The target is the protein component of ribonuclease P, the enzyme that trims the 5′ ends of precursor tRNAs, from Candidatus Yanofskybacteria. The sequence used may be one domain of it.

Target sequence: MALSKQYRLKKDREFKSVFKNGKAFEANFLFIRIKPNGLKVSRFGIAAPSKIFKKAAARNAVKRTVTEALMADMDRIMPGYDVVVGFRKPPVEGSLIKNELLGILKKTKLI

The site spans helices, strands and loops and is rich in lysine and arginine. The starting binder, a 70-residue minibinder, meets it mainly through three strands and their adjoining loops.

Starting binder: ENFTKKQEKRAEKKVKKFEKKLKKKGIKVDIDYDLIEVEEEKDPNLVGVLAIYKDKNGIYPAAFFKIPKD

Backbone model:
């Protein structure tokens, strides 16, 4: 399952705006930055930094896990926000990603 | 999703230059980055570089750069 284009941050300006103007929230190994976008959908970008995930396969795997978790609950996620989900350190196990993501989405009232 | 070693080397150069710029402003941070697929209508031959670091306030500011795909 992949994040369809309507739910993706794709352009330079969109990423810059989220990091310049967005509000930051931090959890154990994830952070998010969130900014209202004035649209009828929310859009997501996923950051899996290279020093944290040195192998491309590992980086792609964690991005896929976040994507699948977002798509599973997309109809419950509040529309109208541009969001970057990022890793601040490696998860102890990949199985923890979904629960932490849901937790931070609940904390920020996106779900 | 798969990025080349050349693209990673270019990204590291951009990040190192950005790190030096911050150091001149008194900001000493360890900067990491991710490569991002971008869709720019007028320039399809670009890759995005999202440079990320944790500031003293625990917030993750970032810079976004573009590099050639090849």
């Amino acid at each position: 399952m992949a994040l369809s284009k309507q739910y993706r941050l794709k352009k330079d300006r969109e990423f810059k705006s989220v990091f310049k103007n967005g509000k930051a929230f931090e959890a154990n190994f994830l952070f998010i930055r969130i900014k209202p976008n004035g649209l009828k959908v929310s859009r997501f970008g996923i950051a899996a930094p290279s020093k944290i995930f040195k192998k491309a396969a590992a980086r792609n795997a964690v991005k896929r896990t976040v994507t699948e978790a977002l798509m599973a609950d997309m109809d419950r996620i509040m529309p109208g926000y541009d969001v970057v989900v990022g890793f601040r350190k490696p998860p102890v196990e990949g199985s923890l990603i979904k629960n932490e993501l849901l937790g931070i989405l609940k904390k920020t009232k996106l779900i | 999703e798969n990025f080349t070693k050349k693209q990673e080397k270019r990204a590291e150069k951009k990040v190192k230059k950005f790190e030096k710029k911050l150091k001149k402003k008194g900001i000493k941070v360890d900067i990491d980055y991710d490569l991002i697929e971008v869709e720019e209508e007028k320039d399809p031959n670009l890759v995005g570089v999202l440079a990320i670091y944790k500031d003293k306030n625990g917030i993750y500011p970032a810079a976004f750069f573009k590099i050639p795909k090849d």

All structures and effects described here are computed, so each verdict comes from a model and not from an assay. Each step makes one edit to the working design, the best binder found up to that point.

## Step 1: p.Val38Ile

Binder Val38, in a loop, grazes target Lys10. In the p.Val38Ile variant, predicted recognition of the target improves over the starting binder. Isoleucine packs against Lys10, probably because its extra carbon reaches the hydrocarbon stem of the lysine. The edit enters the working design.

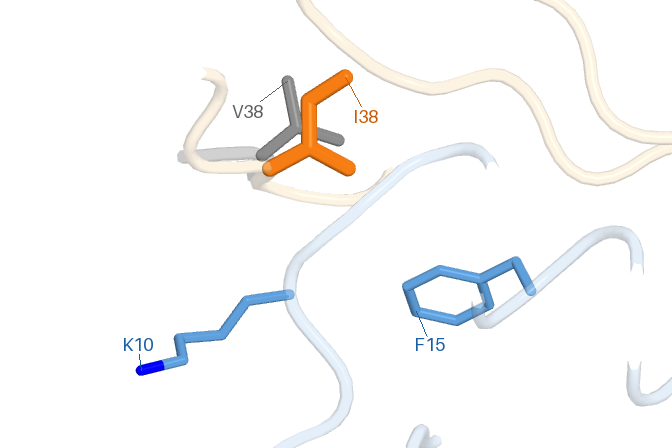
The p.Val38Ile edit beside target Lys10 and Phe15, with the old side chain gray, the new one orange and target residues blue. Dashes in these pictures mark polar contacts in a single prediction; the text follows the consensus of the predictions, so the two can differ.

## Step 2: p.Asp32Thr

Binder Asp32, in the first strand, lies against target Pro49, Ser50 and Lys51 and hydrogen-bonds to the backbone of Ser50, Lys51 and Ile52. According to the structural model, p.Asp32Thr decreases binding. Threonine loses the packing on Ser50 and the bond to target Ile52. A carboxylate seems better suited to this run of backbone groups, and aspartate stays.

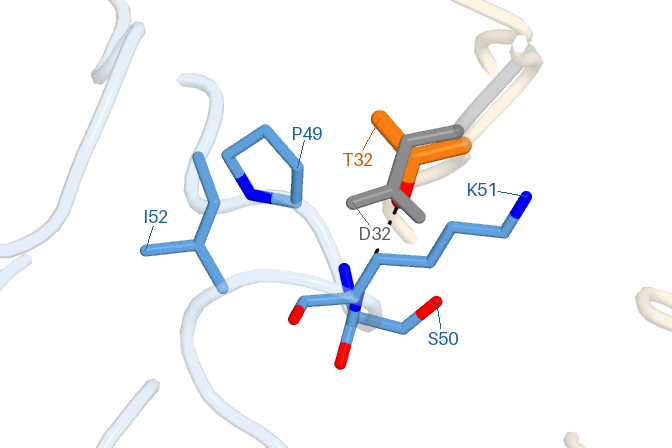
The p.Asp32Thr edit with target Pro49, Ser50, Lys51 and Ile52.

## Step 3: p.Ile59Asn

Binder Ile59, in the third strand, has no lasting contact with the target. The p.Ile59Asn variant's predicted affinity is essentially maintained. Asparagine finds no steady partner either, which may be why the change in polarity matters little. The working design keeps isoleucine.

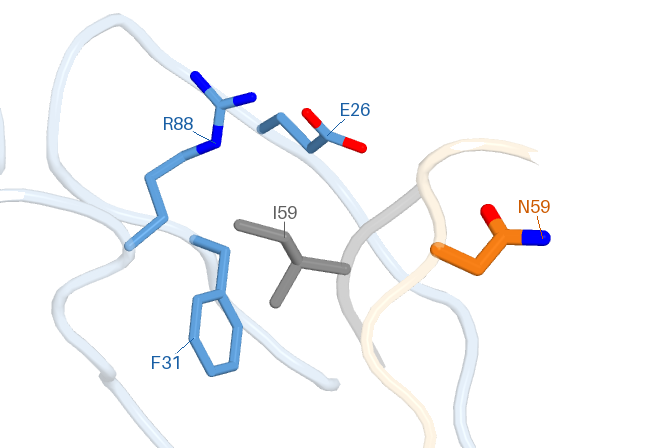
The p.Ile59Asn edit with target Glu26, Phe31 and Arg88.

## Step 4: p.Ile31Tyr

Binder Ile31, just before the first strand, hydrogen-bonds to target Lys51 through its own backbone. Modelled recognition by the p.Ile31Tyr variant is poorer than by the working design. That bond survives, but neighbouring Asp32 loses its packing on target Ser50 and its bond to target Ile52. The bulky ring may displace the loop, and it is not retained.

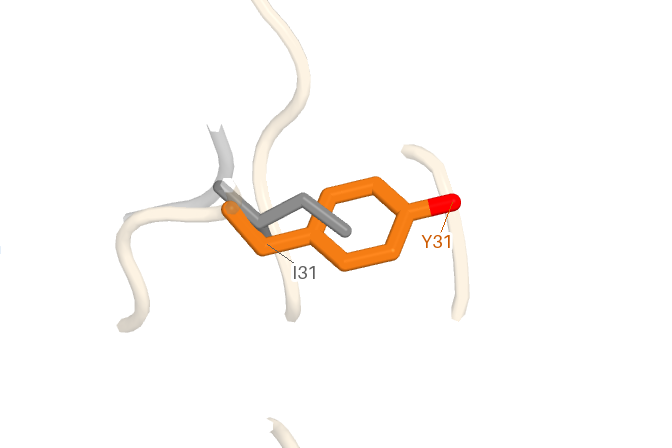
The p.Ile31Tyr edit, with no target residue close enough to draw.

## Step 5: p.Ile59Lys

This edit puts a positive charge in place of binder Ile59, which lacks a steady target partner. The model leaves binding about the same with p.Ile59Lys. Lysine, like asparagine, makes no persistent contact, suggesting a tolerant position. Isoleucine again remains.

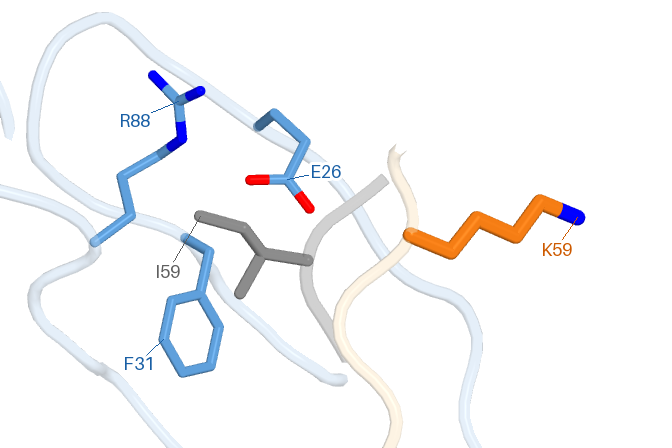
The p.Ile59Lys edit with target Glu26, Phe31 and Arg88.

## Step 6: p.Ile38Asp

Binder Ile38 rests on target Lys10. The p.Ile38Asp variant's predicted affinity falls sharply. The model cannot place the binder with confidence, so no new contacts can be described. Although an acid beside a lysine looks attractive, the results for valine, isoleucine and aspartate suggest that this position needs nonpolar bulk. Isoleucine is kept.

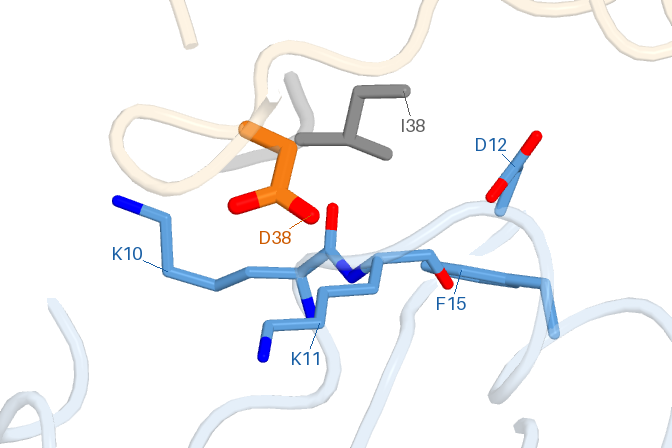
The p.Ile38Asp edit with target Lys10, Lys11, Asp12 and Phe15.

## Step 7: p.Asp32Tyr

Binder Asp32 hydrogen-bonds to the target backbone from Ser50 to Ile52 and packs along the same loop. In the p.Asp32Tyr variant, computed recognition is poorer than in the working design. Tyrosine packs on target Pro49 and Ile52 but makes none of those bonds, and binder Asp30 and Ile31 both lose their links to target Lys51. As with threonine, the likely cost is a disrupted polar network, so aspartate stays.

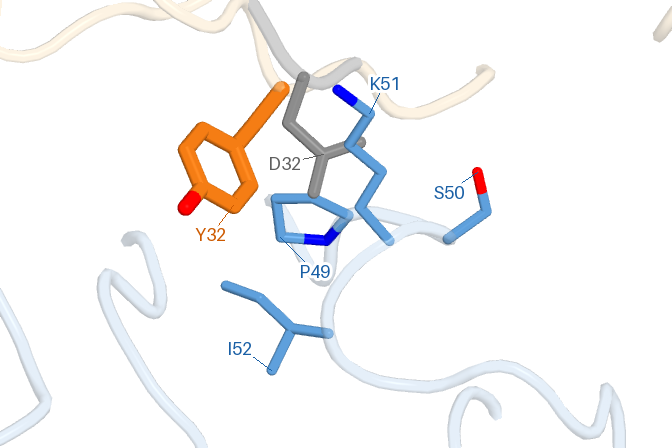
The p.Asp32Tyr edit with target Pro49, Ser50, Lys51 and Ile52.

## Step 8: p.Ile31Val

Binder Ile31, whose backbone bonds to target Lys51, is shortened by one carbon. According to the structural model, p.Ile31Val increases binding. Valine makes the same bond, so the contacts do not explain the gain. A smaller branched side chain may fit the binder's own loop better. The edit is carried forward.

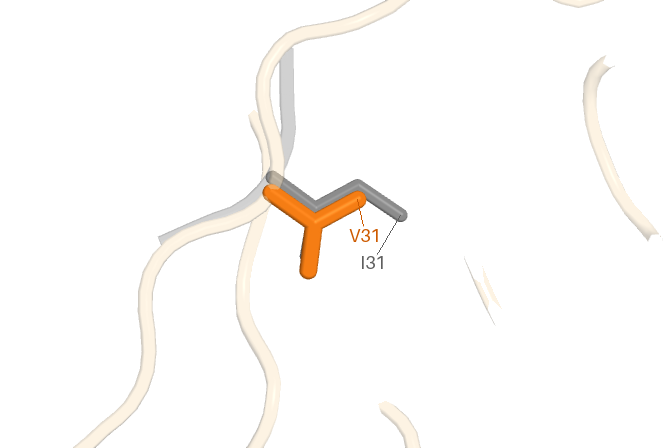
The p.Ile31Val edit, with no target residue near enough to be shown.

## Step 9: p.Val31Ala

Binder Val31, with the same backbone bond to target Lys51, is trimmed further. The p.Val31Ala variant's expected affinity decreases. The bond persists, while the distant binder Tyr60 loses its hydrogen bond to target Arg88. The position appears to act indirectly, with valine perhaps bracing the loop better than either larger or smaller residues. Valine remains.

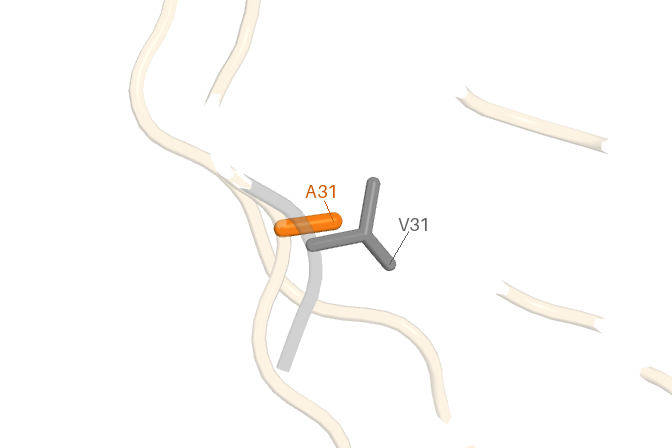
The p.Val31Ala edit, with no target residue within drawing range.

## Step 10: p.Phe64Arg

Binder Phe64, in the third strand, packs against Asp12, Phe15 and Lys16 of a target helix. In the p.Phe64Arg variant, predicted recognition is far poorer than in the working design. Arginine forms a salt bridge with Asp12 and still touches Phe15, but it leaves Lys16, and binder Ile38 comes away from target Lys10. The ion pair apparently cannot replace a flat, nonpolar ring on this helix. Phenylalanine is retained.

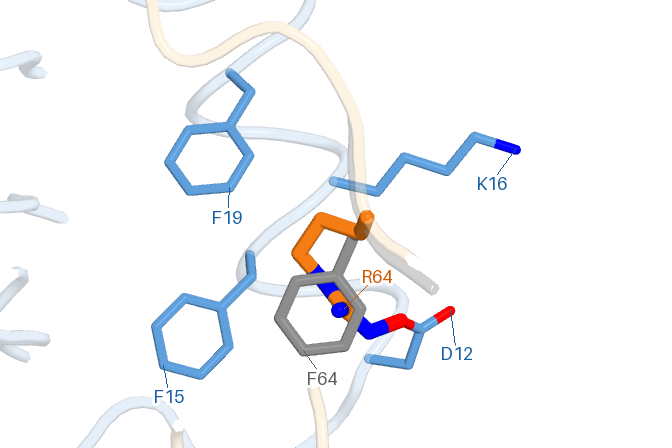
The p.Phe64Arg edit with target Asp12, Phe15, Lys16 and Phe19.

## Step 11: p.Tyr60Leu

Binder Tyr60, also in the third strand, packs on target Glu26, Phe31 and Arg88. It hydrogen-bonds to Arg88 and, through its own backbone, to target Arg33. The model predicts that p.Tyr60Leu decreases binding. Leucine merely brushes Arg33, probably because it lacks the reach of the ring and its hydroxyl. Tyrosine stays.

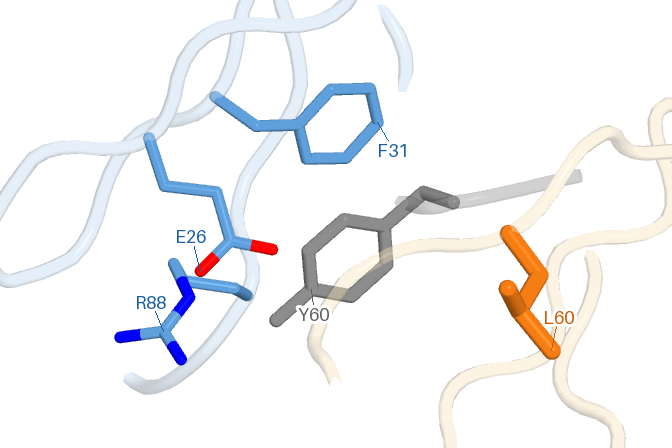
The p.Tyr60Leu edit with target Glu26, Phe31 and Arg88.

## Step 12: p.Pro61Gln

Binder Pro61, within the third strand, lightly touches target Phe19 and Arg33. The p.Pro61Gln variant's predicted affinity increases. Glutamine touches the same residues just as lightly. Elsewhere, binder Glu41 gains a salt bridge with target Lys11 and binder Leu50 packs on target Phe15, while binder Ile52 eases off target Phe31 and Asp32 loses its bond to target Ile52. Proline lacks a backbone NH and suits strands poorly, so its removal may let the sheet settle. The edit joins the working design.

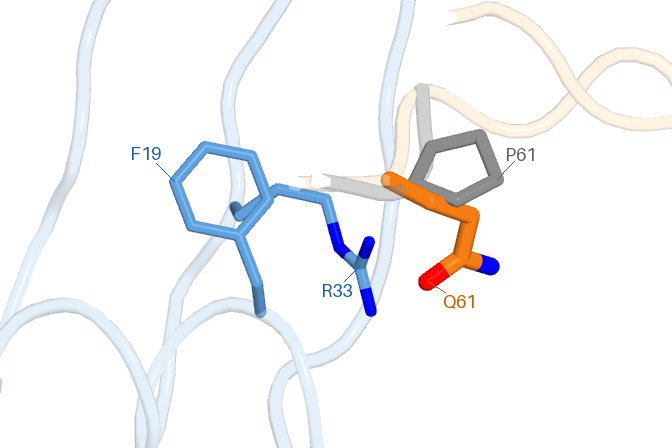
The p.Pro61Gln edit with target Phe19 and Arg33.

## Step 13: p.Ile52Lys

Binder Ile52, in the second strand, now makes only glancing contact with target Phe31, Ala47 and Pro49. Computed recognition by the p.Ile52Lys variant is far poorer than by the working design. No reliable arrangement of the complex emerges. These target residues are nonpolar, and burying a charge among them is probably costly. Isoleucine is kept.

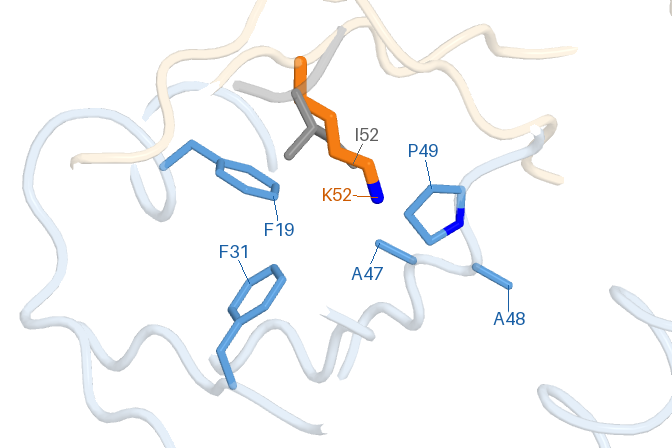
The p.Ile52Lys edit with target Phe19, Phe31, Ala47, Ala48 and Pro49.

## Step 14: p.Ala62Lys

Binder Ala62, in the third strand, sits against target Phe19. According to the structural model, p.Ala62Lys greatly decreases binding. The predicted placement is too uncertain to yield contacts. A long, charged chain may not fit where a methyl group meets the ring, although size and charge cannot be separated here. Alanine remains.

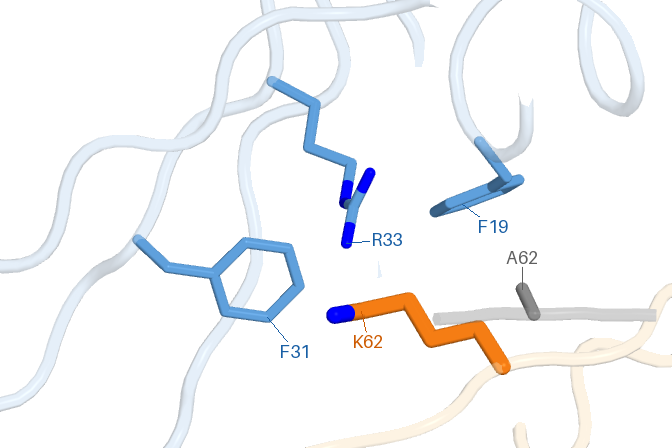
The p.Ala62Lys edit with target Phe19, Phe31 and Arg33.

## Step 15: p.Glu1Lys

Binder Glu1, at the amino terminus, skims target Asn60. The p.Glu1Lys variant's expected affinity is roughly maintained. Lysine skims the same residue, and a new salt bridge between binder Glu37 and target Arg8 brings no evident benefit. The chain end is probably too peripheral for its charge to matter. The working design is unchanged.

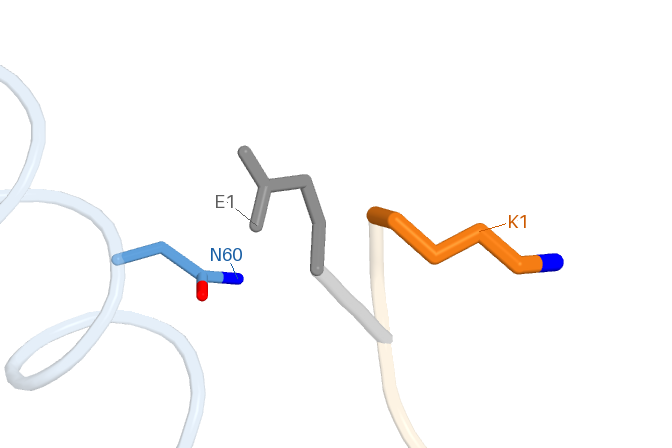
The p.Glu1Lys edit with target Asn60.

## Step 16: p.Ile52Glu

Binder Ile52, in light contact with target Phe31, Ala47 and Pro49, is exchanged for an acid. In the p.Ile52Glu variant, predicted recognition is far poorer than in the working design. Glutamate forms a salt bridge with target Arg88, but binder Leu50 loses its packing on target Phe15 and binder Ile59 on target Ala24. Since both charges fare badly, nonpolar character appears to be what this position needs. Isoleucine stays.

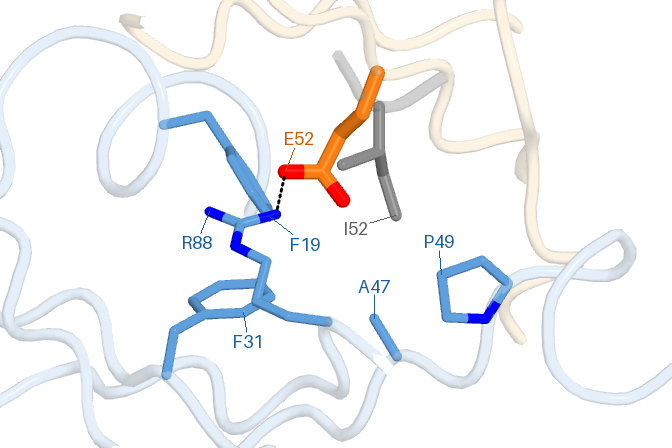
The p.Ile52Glu edit with target Phe19, Phe31, Ala47, Pro49 and Arg88.

## The resulting binder and its target

The best design overall is p.Ile31Val + p.Val38Ile + p.Pro61Gln. Its modelled interface is confident, and it is predicted to bind far better than the starting binder.

Final binder: ENFTKKQEKRAEKKVKKFEKKLKKKGIKVDVDYDLIEIEEEKDPNLVGVLAIYKDKNGIYQAAFFKIPKD

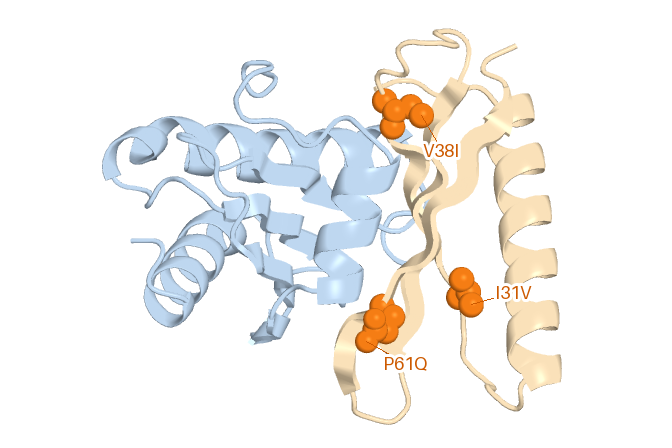
The final complex, with the target pale blue, the binder pale orange and the side chains that differ from the start as orange spheres.

The predictions favor a nonpolar centre bordered by polar contacts. At the centre, binder Ile36, Leu50, Ala62 and Phe64 cover target Phe15 and Phe19. Position 64 does best with its aromatic ring, 62 with a small side chain, and 52 with a nonpolar one even though its contacts are light. Tyrosine at 60 supplies packing and a hydrogen bond near target Phe31 and Arg88, and isoleucine at 38 suits the stem of target Lys10.

At the border, binder Asp32, Tyr33 and Asp34 hydrogen-bond along the target loop from Ala48 to Lys51, with aspartate preferred at 32. Binder Glu8, Asp30, Asp34, Glu39 and Glu41 pair with basic target residues, though no edit tests them. The model also prefers valine at 31 and glutamine over proline at 61, probably for the binder's own shape, while positions 1 and 59 tolerate the changes tried.

The predictions argue against bulky rings at 31 and 32, and most strongly against the charged residues tried at 38, 52, 62 and 64. Even where such a residue forms a salt bridge, the model prefers the nonpolar side chain it replaces.